A Heavy-Chain Phenylalanine and Its Neighbors on the Surface of a Small Bacterial Domain

The surface considered here belongs to a DUF2171 domain-containing protein from Bacteria. It is a mixed patch of strands and connecting loops: small nonpolar residues and a tyrosine ring lie among acidic and basic side chains. An antibody Fv covered it with both chains. All structures and all binding outcomes described here were computed, and nothing was measured.

Target sequence: MREQIDIGYQTFVSDGDDAFGAIREVSADSLVVYVENAGDFHVPLDAVEAVHFQKVIFDCGKLDRRLREAIGHAHDAESRP

Starting antibody, heavy-chain and light-chain: VH: QVQLKESGPGLVAPSQSLSITCTVSGFSLSKYAINWVRQPPGKGLEWLGMIKGDGSTNYNSALKSRLSISKDNSKSQVFLKMNSLHTDDTARYYCARERFLFFDYWGQGTTLTVSS VL: DIQMTQSPASLSASVGETVTITCRASGNIYIDLAWYQQKQGKSPQLLVYYNKVLHDGVPSRFSGSGSGTQYSLKINSLQPEDFGSYYCQHIDYNPSTFGGGTKLEIK

Predicted structure:
């Protein structure tokens, strides 16, 4: 898992949405993710559902409540006027 | 498509105030920070300040006493106000969207000339 | 306050050459470095963020590297469209600072 994730990979909860953040740091059992407009969050690696094409997709059910709330606000910004 | 466009007065006399509007499209101001950067003719880039999605601001400490950044999320507009203009404030003024802490989209810029 | 010292201030090179532009930070900035290209009369455009990550659509002949206080932008096999000015930028959660710029002229 760590070998497939690198700094700068964009982060998603659904492959079809725009990214909510980017990987800032990769550790043995966790990631640091910058979430747009909300700052850095520590995320356990076991919350990663898939990694492909420089994208990290998380299992939303494995994310803590503060992170899920921050992600929800980031996704609202993707709507076109 | 993400777009930003600055509009301003063009020419302003010294000691007056500047107001420049950045109009954005393709994203929500409630979710992305907007940064202001200026560039005097023939010179480099100078960061002025920013406004976050939640409305909080940070300013270049050298200019903080003269700067104010605000926005109207519903109109997709960000406003830069600078008081007590000097001829040294002559520059091209840009707004830029912050993504992942860096500026991924820039407006075309608008030129301000401070001259009597 | 982090200061960014960029060098050289100007650089001339021929098409096909490899060039390197450097930025020195006054303190450790980790990965919080970006590079921008500005062609004459145009807005800056993001090339590299987080030190080494290429922005979408940036050709692979561009690469960023470095750590601590020393960072570089390398342009392999220089093309005519690469001339212009280049700026490094430091930003984390504090006020942003730009390097002084490097003007790249094609011989």
């Amino acid at each position: 898992m760590r070998e497939q994730i690198d700094i700068g990979y964009q982060t998603f909860v659904s492959d079809g949405d725009d990214a909510f953040g980017a990987i800032r740091e990769v550790s043995a059992d966790s990631l640091v993710v910058y979430v747009e407009n909300a700052g850095d969050f520590h995320v356990p690696l076991d919350a990663v559902e898939a990694v492909h094409f420089q994208k990290v997709i998380f299992d939303c059910g494995k994310l803590d409540r503060r992170l899920r709330e921050a992600i929800g606000h980031a996704h609202d910004a993707e709507s076109r006027p | 498509q993400v777009q930003l466009k600055e509009s301003g007065p063009g020419l302003v006399a010294p000691s007056q105030s500047l107001s420049i509007t950045c109009t954005v499209s393709g994203f929500s101001l409630s979710k992305y920070a907007i940064n202001w950067v200026r560039q005097p003719p023939g010179k480099g880039l100078e960061w002025l300040g920013m406004i976050k999605g939640d409305g909080s601001t940070n300013y270049n400490s050298a200019l903080k006493s003269r700067l104010s950044i605000s926005k109207d999320n519903s109109k997709s507009q960000v406003f830069l106000k600078m008081n007590s203009l000097h001829t040294d404030d002559t520059a091209r003024y840009y707004c830029a969207r912050e993504r992942f802490l860096f500026f991924d989209y820039w407006g075309q810029g608008t030129t301000l000339t401070v001259s009597s | 306050d982090i200061q960014m010292t960029q060098s050289p201030a100007s650089l001339s090179a021929s098409v096909g050459e490899t060039v390197t532009i450097t930025c020195r930070a006054s303190g450790n900035i980790y990965i919080d470095l970006a590079w921008y290209q500005q062609k004459q009369g145009k807005s800056p455009q993001l090339l590299v963020y987080y030190n080494k990550v290429l922005h979408d659509g940036v050709p692979s002949r561009f690469s960023g590297s470095g750590s601590g206080t020393q960072y570089s932008l390398k342009i392999n096999s220089l093309q005519p469209e690469d001339f212009g000015s280049y700026y490094c930028q430091h930003i984390d959660y504090n006020p942003s600072t730009f390097g002084g710029g490097t003007k790249l002229e094609i011989k």

Residues are numbered sequentially along each chain as shown. In the starting model, heavy-chain F100 and L101, in the third CDR loop, met the middle of the patch: F100 lay on target Q10, G21 and A22, and L101 on target Y34. Heavy-chain R99 paired with target D18, and light-chain D32 with target R24. Light-chain Y50 covered target I7, A22 and R24. This design was the first reference, and every variant was compared with the reference of its moment.

The first variant carried heavy-chain L101->F. The leucine had rested against target Y34. The modeled complex suggested that this mutation, versus the reference, greatly loosened binding to the target. No reliable placement emerged for F101, so its contacts cannot be described; the larger, flat ring may not have fitted where leucine did. L101 was kept.

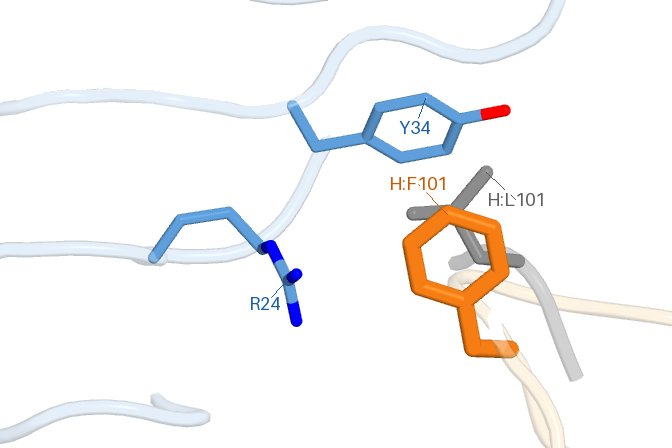
Heavy-chain L101->F, with the old side chain in gray, the new one in orange and target R24 and Y34 in blue. Throughout, dashed lines are the polar contacts of just the one model drawn; only those that persist from model to model count as bonds in the text.

Heavy-chain F100->T was tried alone. F100 packed against target Q10, G21 and A22, while its backbone hydrogen-bonded to target E36. Predicted binding versus the reference: much weaker. The position of T100 could not be modeled with confidence. Threonine is smaller and more polar, and probably could not replace the nonpolar cover given by the phenyl ring. F100 stayed.

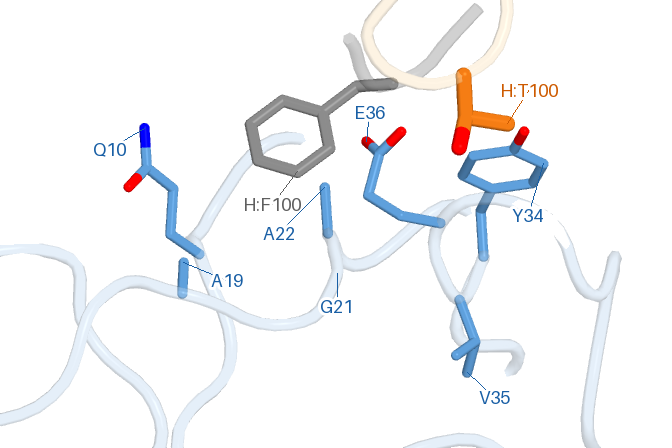
Heavy-chain F100->T, laid onto the earlier design's pose, near target Q10, G21, A22, Y34 and E36.

The variant K31->Y + L101->E changed two heavy-chain loops. K31, in the first CDR loop, had packed on target A74, and L101 on target Y34. Predicted binding to the target after these mutations was reduced, tentatively. Neither new side chain was placed reliably. Glutamate would have put a negative charge where a nonpolar side chain had met the tyrosine ring, a plausible cost, but the two changes were not separated. The reference was unchanged.

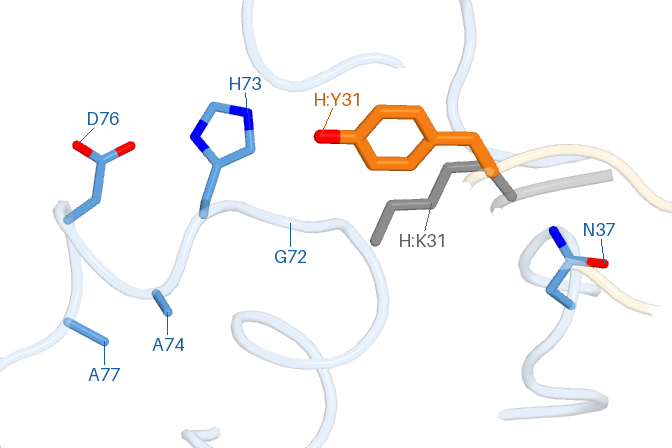
Heavy-chain K31->Y, with target N37, A74, D76 and A77 among the residues drawn.

Heavy-chain F100->W was joined to light-chain K52->R. F100 had the contacts already given, and K52, in the second light-chain CDR loop, only grazed target D6. The modeled complex suggested that the pair loosened binding versus the reference. Yet W100 packed on target Q10, G21, A22, Y34 and E36, kept the backbone hydrogen bond to E36, and added side-chain hydrogen bonds to E36 and to the backbone of G21, while R52 formed a salt bridge with D6. The contacts do not explain the loss. Both mutations were dropped.

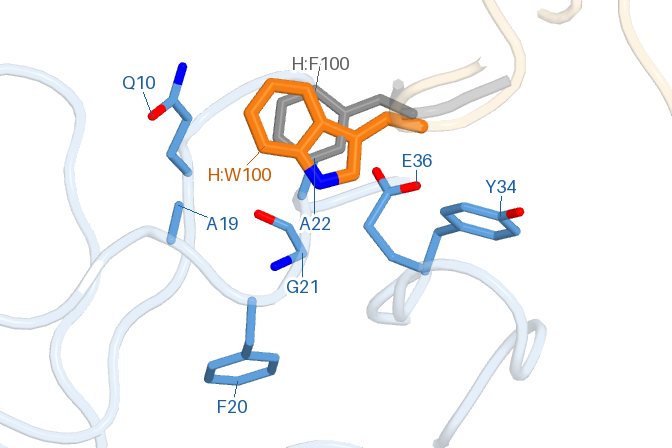
Heavy-chain F100->W beside target Q10, G21, A22, Y34 and E36.

The variant heavy-chain K52->I + light-chain D32->E came next. Heavy-chain K52 had made only slight contact with target N37, whereas light-chain D32 held a salt bridge with target R24. Predicted binding versus the reference: much weaker. Neither replacement had a dependable position. Glutamate keeps the negative charge but is longer, so the fit to R24 may have changed; the pairing with K52->I leaves the cause open. Both original residues stayed.

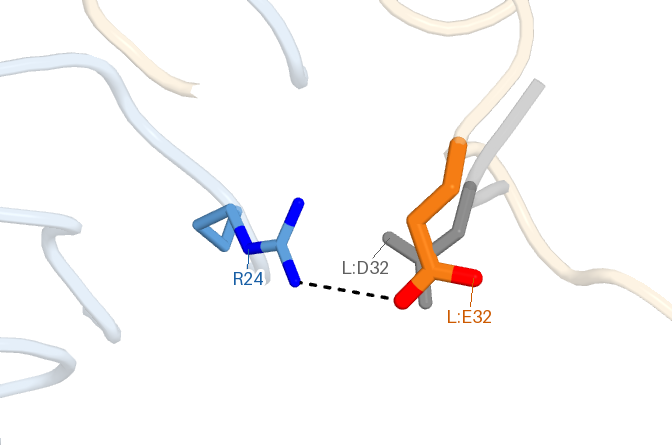
Light-chain D32->E facing target R24.

Four mutations were then combined: heavy-chain Y32->I + E98->T + R99->F and light-chain Y50->M. Y32 had lightly touched target D18 and N37, and E98 target Y34 and E36. R99 had its salt bridge with D18, and Y50 its packing on I7, A22 and R24. Predicted binding to the target after these mutations was greatly reduced, though the model was not a confident one. It gave no trustworthy new contacts. Replacing R99 removed the positive charge facing D18, which may have contributed, but no single mutation can be blamed. None was kept.

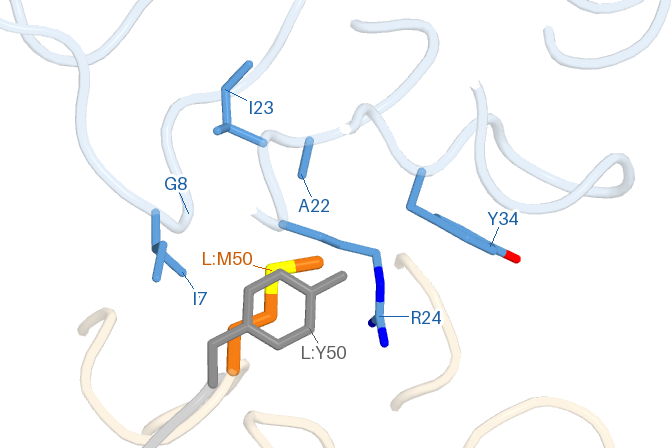
Light-chain Y50->M near target I7, G8, A22, R24 and Y34.

The heavy-chain variant S28->T + S30->D + Y32->P + F100->N followed. S28 and S30 had no steady contact with the target, Y32 made its slight contacts with D18 and N37, and F100 covered Q10, G21 and A22. The modeled complex suggested that the set greatly loosened binding versus the reference. No new contact could be assigned. Asparagine is polar and lacks the ring, a likely handicap over the nonpolar part of the patch, though the other changes may have mattered too. The reference stood.

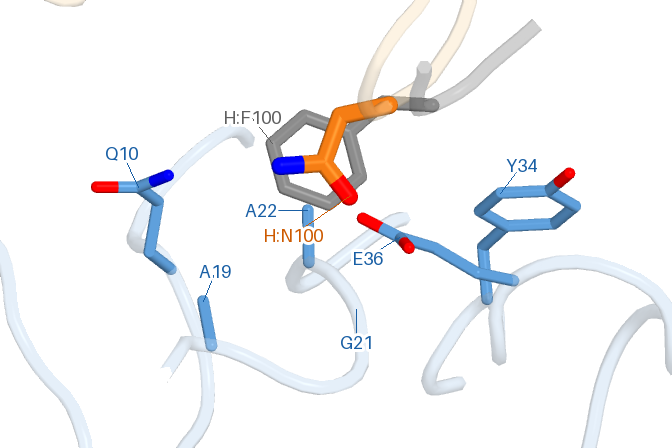
Heavy-chain F100->N near target Q10, G21, A22, Y34 and E36.

Another group joined heavy-chain S28->L + G53->R + F100->V with light-chain Y50->Q. S28 was free of steady contact, G53 brushed target N37, and F100 and Y50 both packed on the central patch. Predicted binding versus the reference: much weaker. The new side chains had no settled positions. Valine is nonpolar but much smaller than phenylalanine, and glutamine lacks tyrosine's ring, so lost cover is a reasonable suspicion, not an isolated cause. All four were discarded.

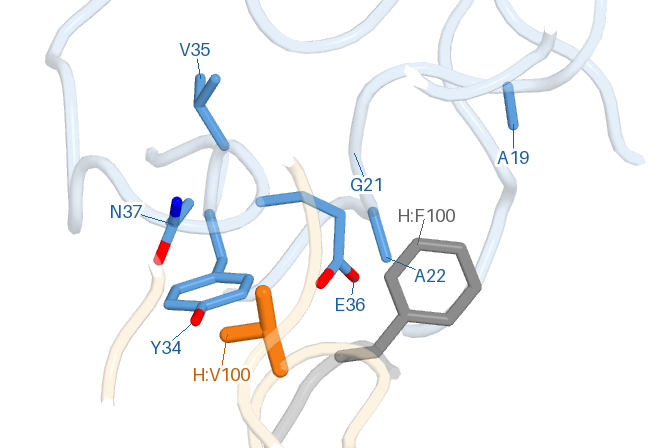
Heavy-chain F100->V, laid onto the earlier design's pose, near target G21, A22, Y34 and E36.

Valine returned in heavy-chain Y32->S + F100->V + L101->G with light-chain Y30->D. Y32 touched D18 and N37 lightly, F100 and L101 made their packing contacts, and light-chain Y30 grazed target I7, R24 and E25. Predicted binding to the target after these mutations was greatly reduced, with the pose itself uncertain. No new contacts could be read. Glycine has no side chain to cover Y34, which may have added to the loss, but the shares are unknown. The reference remained.

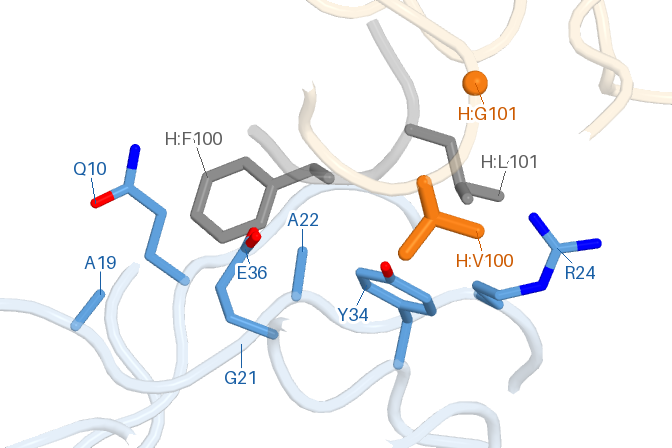
Heavy-chain F100->V and L101->G, laid onto the earlier design's pose, near target Q10, G21, A22, Y34 and E36.

The next variant carried heavy-chain S30->T + G53->A and light-chain Y30->R + Y93->R. S30 lacked steady contact, G53 and light-chain Y30 made only slight ones, and light-chain Y93, in the third CDR loop, packed on target Y34 and hydrogen-bonded to D40. The modeled complex suggested that the set tightened binding versus the reference. Light-chain R30 formed a salt bridge with target E25, despite lying near the like-charged R24. R93 still packed on Y34 but lost the bond to D40, and the heavy-chain changes added no steady contact. The new charge pair with E25 may have helped, though no mutation was tested alone. All four were carried forward.

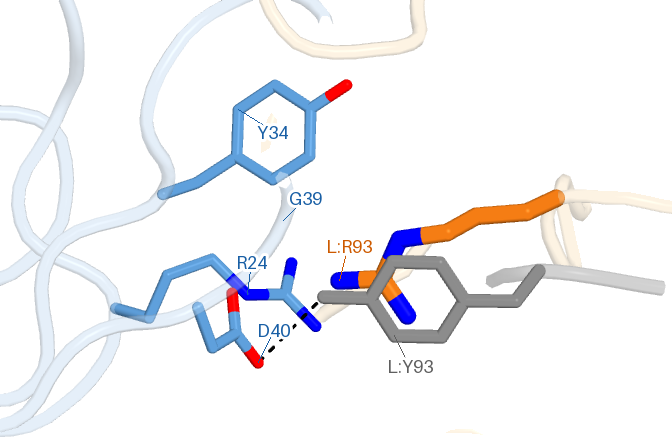
Light-chain Y93->R near target R24, Y34, G39 and D40.

On this new reference, heavy-chain Y32->L + F102->L was tried. Y32 now only grazed target D18, and F102 had no steady contact. Predicted binding versus the reference: stronger. L32 packed on target E36, while L102 still touched nothing steadily. Leucine may have rested against the nonpolar part of the glutamate side chain, but the share owed to F102->L is unresolved. Both mutations were carried forward.

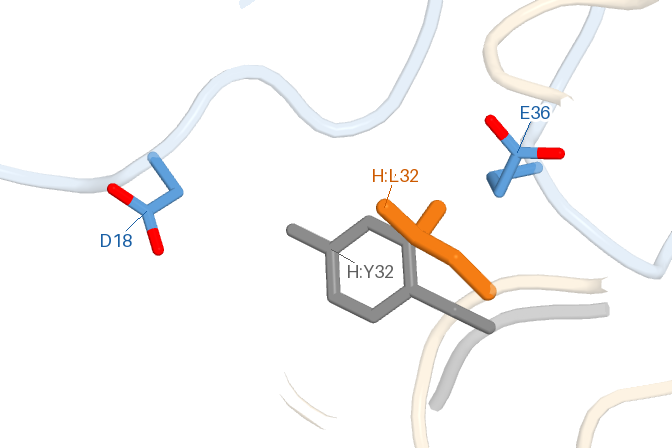
Heavy-chain Y32->L near target D18 and E36.

The heavy-chain variant A53->L + R99->N + F100->Y + L101->I was built on that design. There, F100 packed more widely, on Q10, A19, F20, G21, A22, Y34 and E36, with its backbone bond to E36 intact. L101 still packed on Y34, A53 grazed N37, and R99, no longer paired with D18, lightly touched Q10, A19 and E36. Predicted binding to the target after these mutations was greatly reduced, and the modeled pose was unreliable. Tyrosine would bring a polar hydroxyl into a largely nonpolar contact, one possible cost among four changes. None was kept.

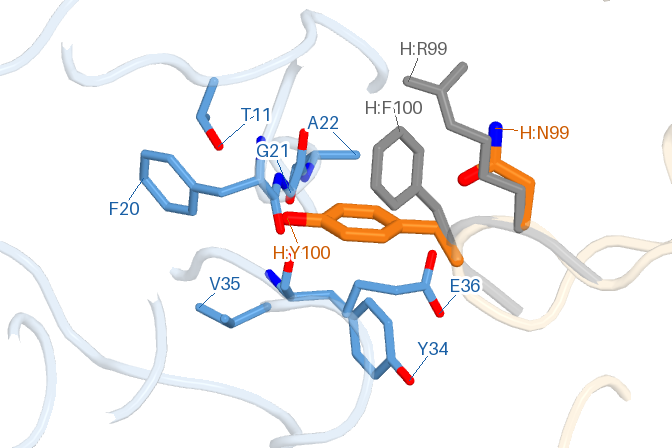
Heavy-chain F100->Y and R99->N, laid onto the earlier design's pose, near target F20, G21, A22, Y34 and E36.

Heavy-chain F100->L was paired with light-chain D32->E. F100 had its wide packing, and D32 its salt bridge with R24. The modeled complex suggested that the pair greatly loosened binding versus the reference. The pose shifted. L100 packed only on Q10, G21 and E36, keeping its backbone bond, and E32 still paired with R24. Heavy-chain R99 gained a hydrogen bond to the backbone of A19, light-chain K52 a salt bridge with D6, and light-chain R93 a hydrogen bond to Y34; light-chain Y50 lost its packing on R24, and V53 its packing on I7. Leucine's smaller nonpolar surface probably contributed, though the mutations were not separated. The reference held.

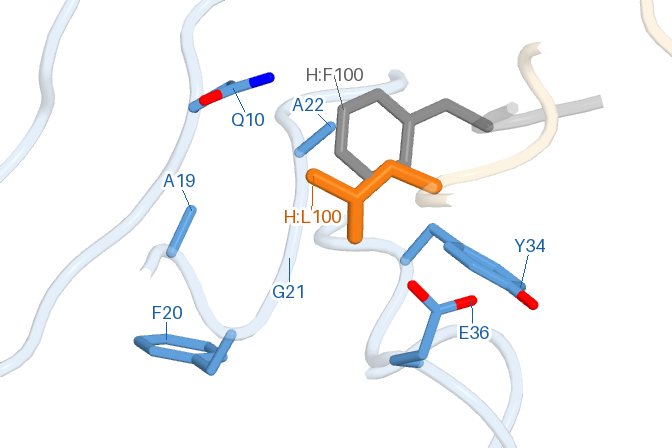
Heavy-chain F100->L near target Q10, A19, F20, G21, A22, Y34 and E36.

Light-chain P95->T was a single change in the third CDR loop, at a residue without steady target contact. Predicted binding versus the reference: stronger. T95 also made no steady contact, but nearby R93 now hydrogen-bonded to the backbone of target N37 and packed on A38 and G39. The gain was therefore probably indirect, through R93. The mutation was carried forward.

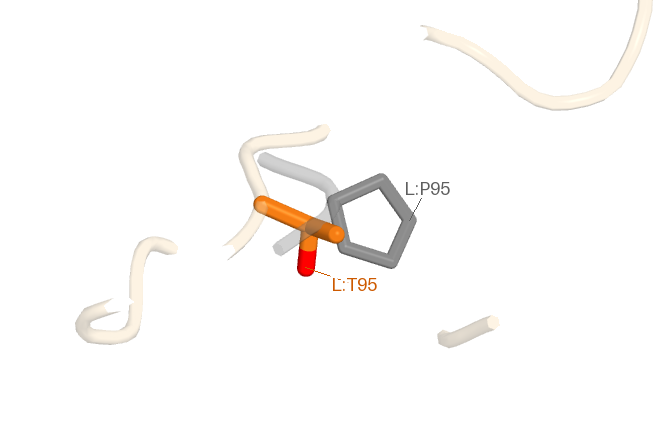
Light-chain P95->T, with the old binder laid onto the new pose and no target residue close enough to be drawn.

Heavy-chain T30->R was also tested alone. T30, in the first CDR loop, only brushed target A77. Predicted binding to the target after this mutation was unchanged, tentatively. R30 settled into no steady contact, consistent with an added charge that found no partner. T30 was retained.

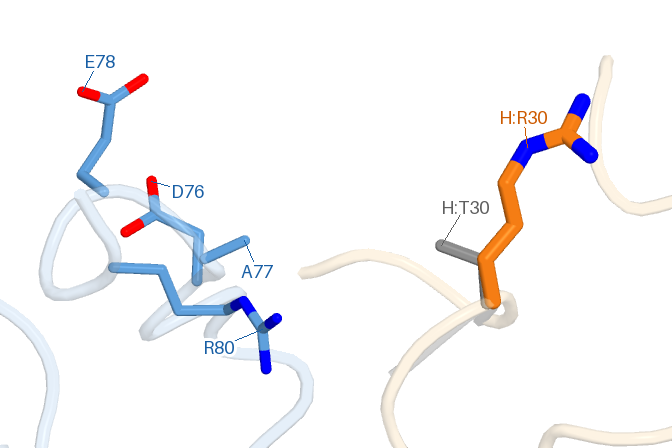
Heavy-chain T30->R near target D76, A77, E78 and R80.

Heavy-chain L101->S revisited the residue packed on target Y34. The modeled complex suggested that this mutation loosened binding versus the reference. S101 hydrogen-bonded to Y34, while light-chain R93 lost its packing on G39. The new bond probably did not repay the lost nonpolar contact. L101 was kept.

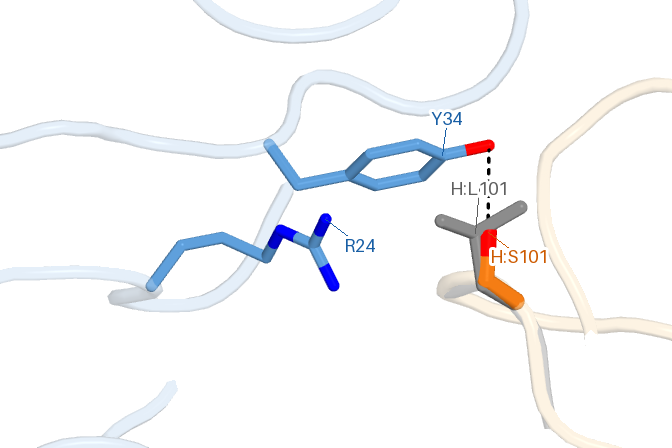
Heavy-chain L101->S near target R24 and Y34.

The best design was therefore the one reached with light-chain P95->T. It carried heavy-chain S30->T, Y32->L, G53->A and F102->L, and light-chain Y30->R, Y93->R and P95->T. Its binding was predicted to be far stronger than that of the starting antibody, and its interface was modeled with confidence.

Final antibody, heavy-chain and light-chain: VH: QVQLKESGPGLVAPSQSLSITCTVSGFSLTKLAINWVRQPPGKGLEWLGMIKADGSTNYNSALKSRLSISKDNSKSQVFLKMNSLHTDDTARYYCARERFLLFDYWGQGTTLTVSS VL: DIQMTQSPASLSASVGETVTITCRASGNIRIDLAWYQQKQGKSPQLLVYYNKVLHDGVPSRFSGSGSGTQYSLKINSLQPEDFGSYYCQHIDRNTSTFGGGTKLEIK

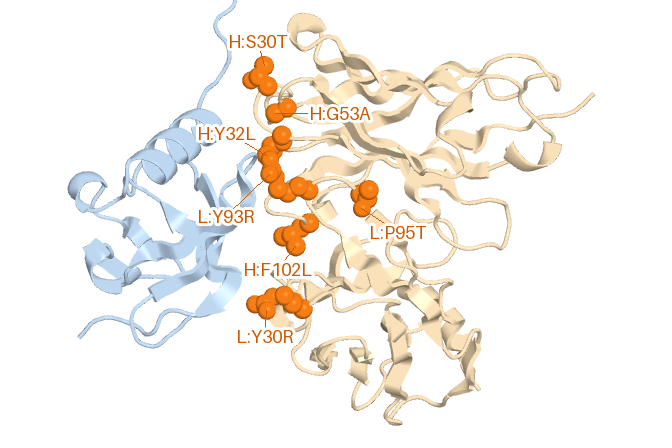
The whole final complex, with the target in pale blue, the binder in pale orange and the side chains that differ from the start as orange spheres.

The predictions favor a binder that fills the center of this surface with heavy-chain F100, over target Q10, A19, F20, G21, A22, Y34 and E36. Threonine alone was much weaker there; tryptophan, tyrosine, leucine, valine and asparagine appeared only in weaker combinations, so their separate effects are uncertain. Beside it, leucine is favored at heavy-chain 101, against Y34: phenylalanine and serine each weakened predicted binding alone, while glutamate, glycine and isoleucine were tested only in groups. Leucine at heavy-chain 32 suits E36, with the doubt that it arrived together with F102->L.

On the light chain, the predictions favor positive charge at position 30, facing E25, and arginine at position 93, reaching Y34, N37, A38 and G39, though the two arrived together. D32 is best kept opposite R24; glutamate failed only in combinations, and once kept the salt bridge. Y50 is also worth keeping over I7, G8, A22 and R24, though its replacements were never tested alone. What to avoid is trading the central nonpolar cover for small or polar side chains, or counting contacts as proof: the tryptophan variant gained several and was still predicted to be weaker. A residue that touches nothing can matter too, as light-chain position 95 suggests, by changing what its neighbors reach.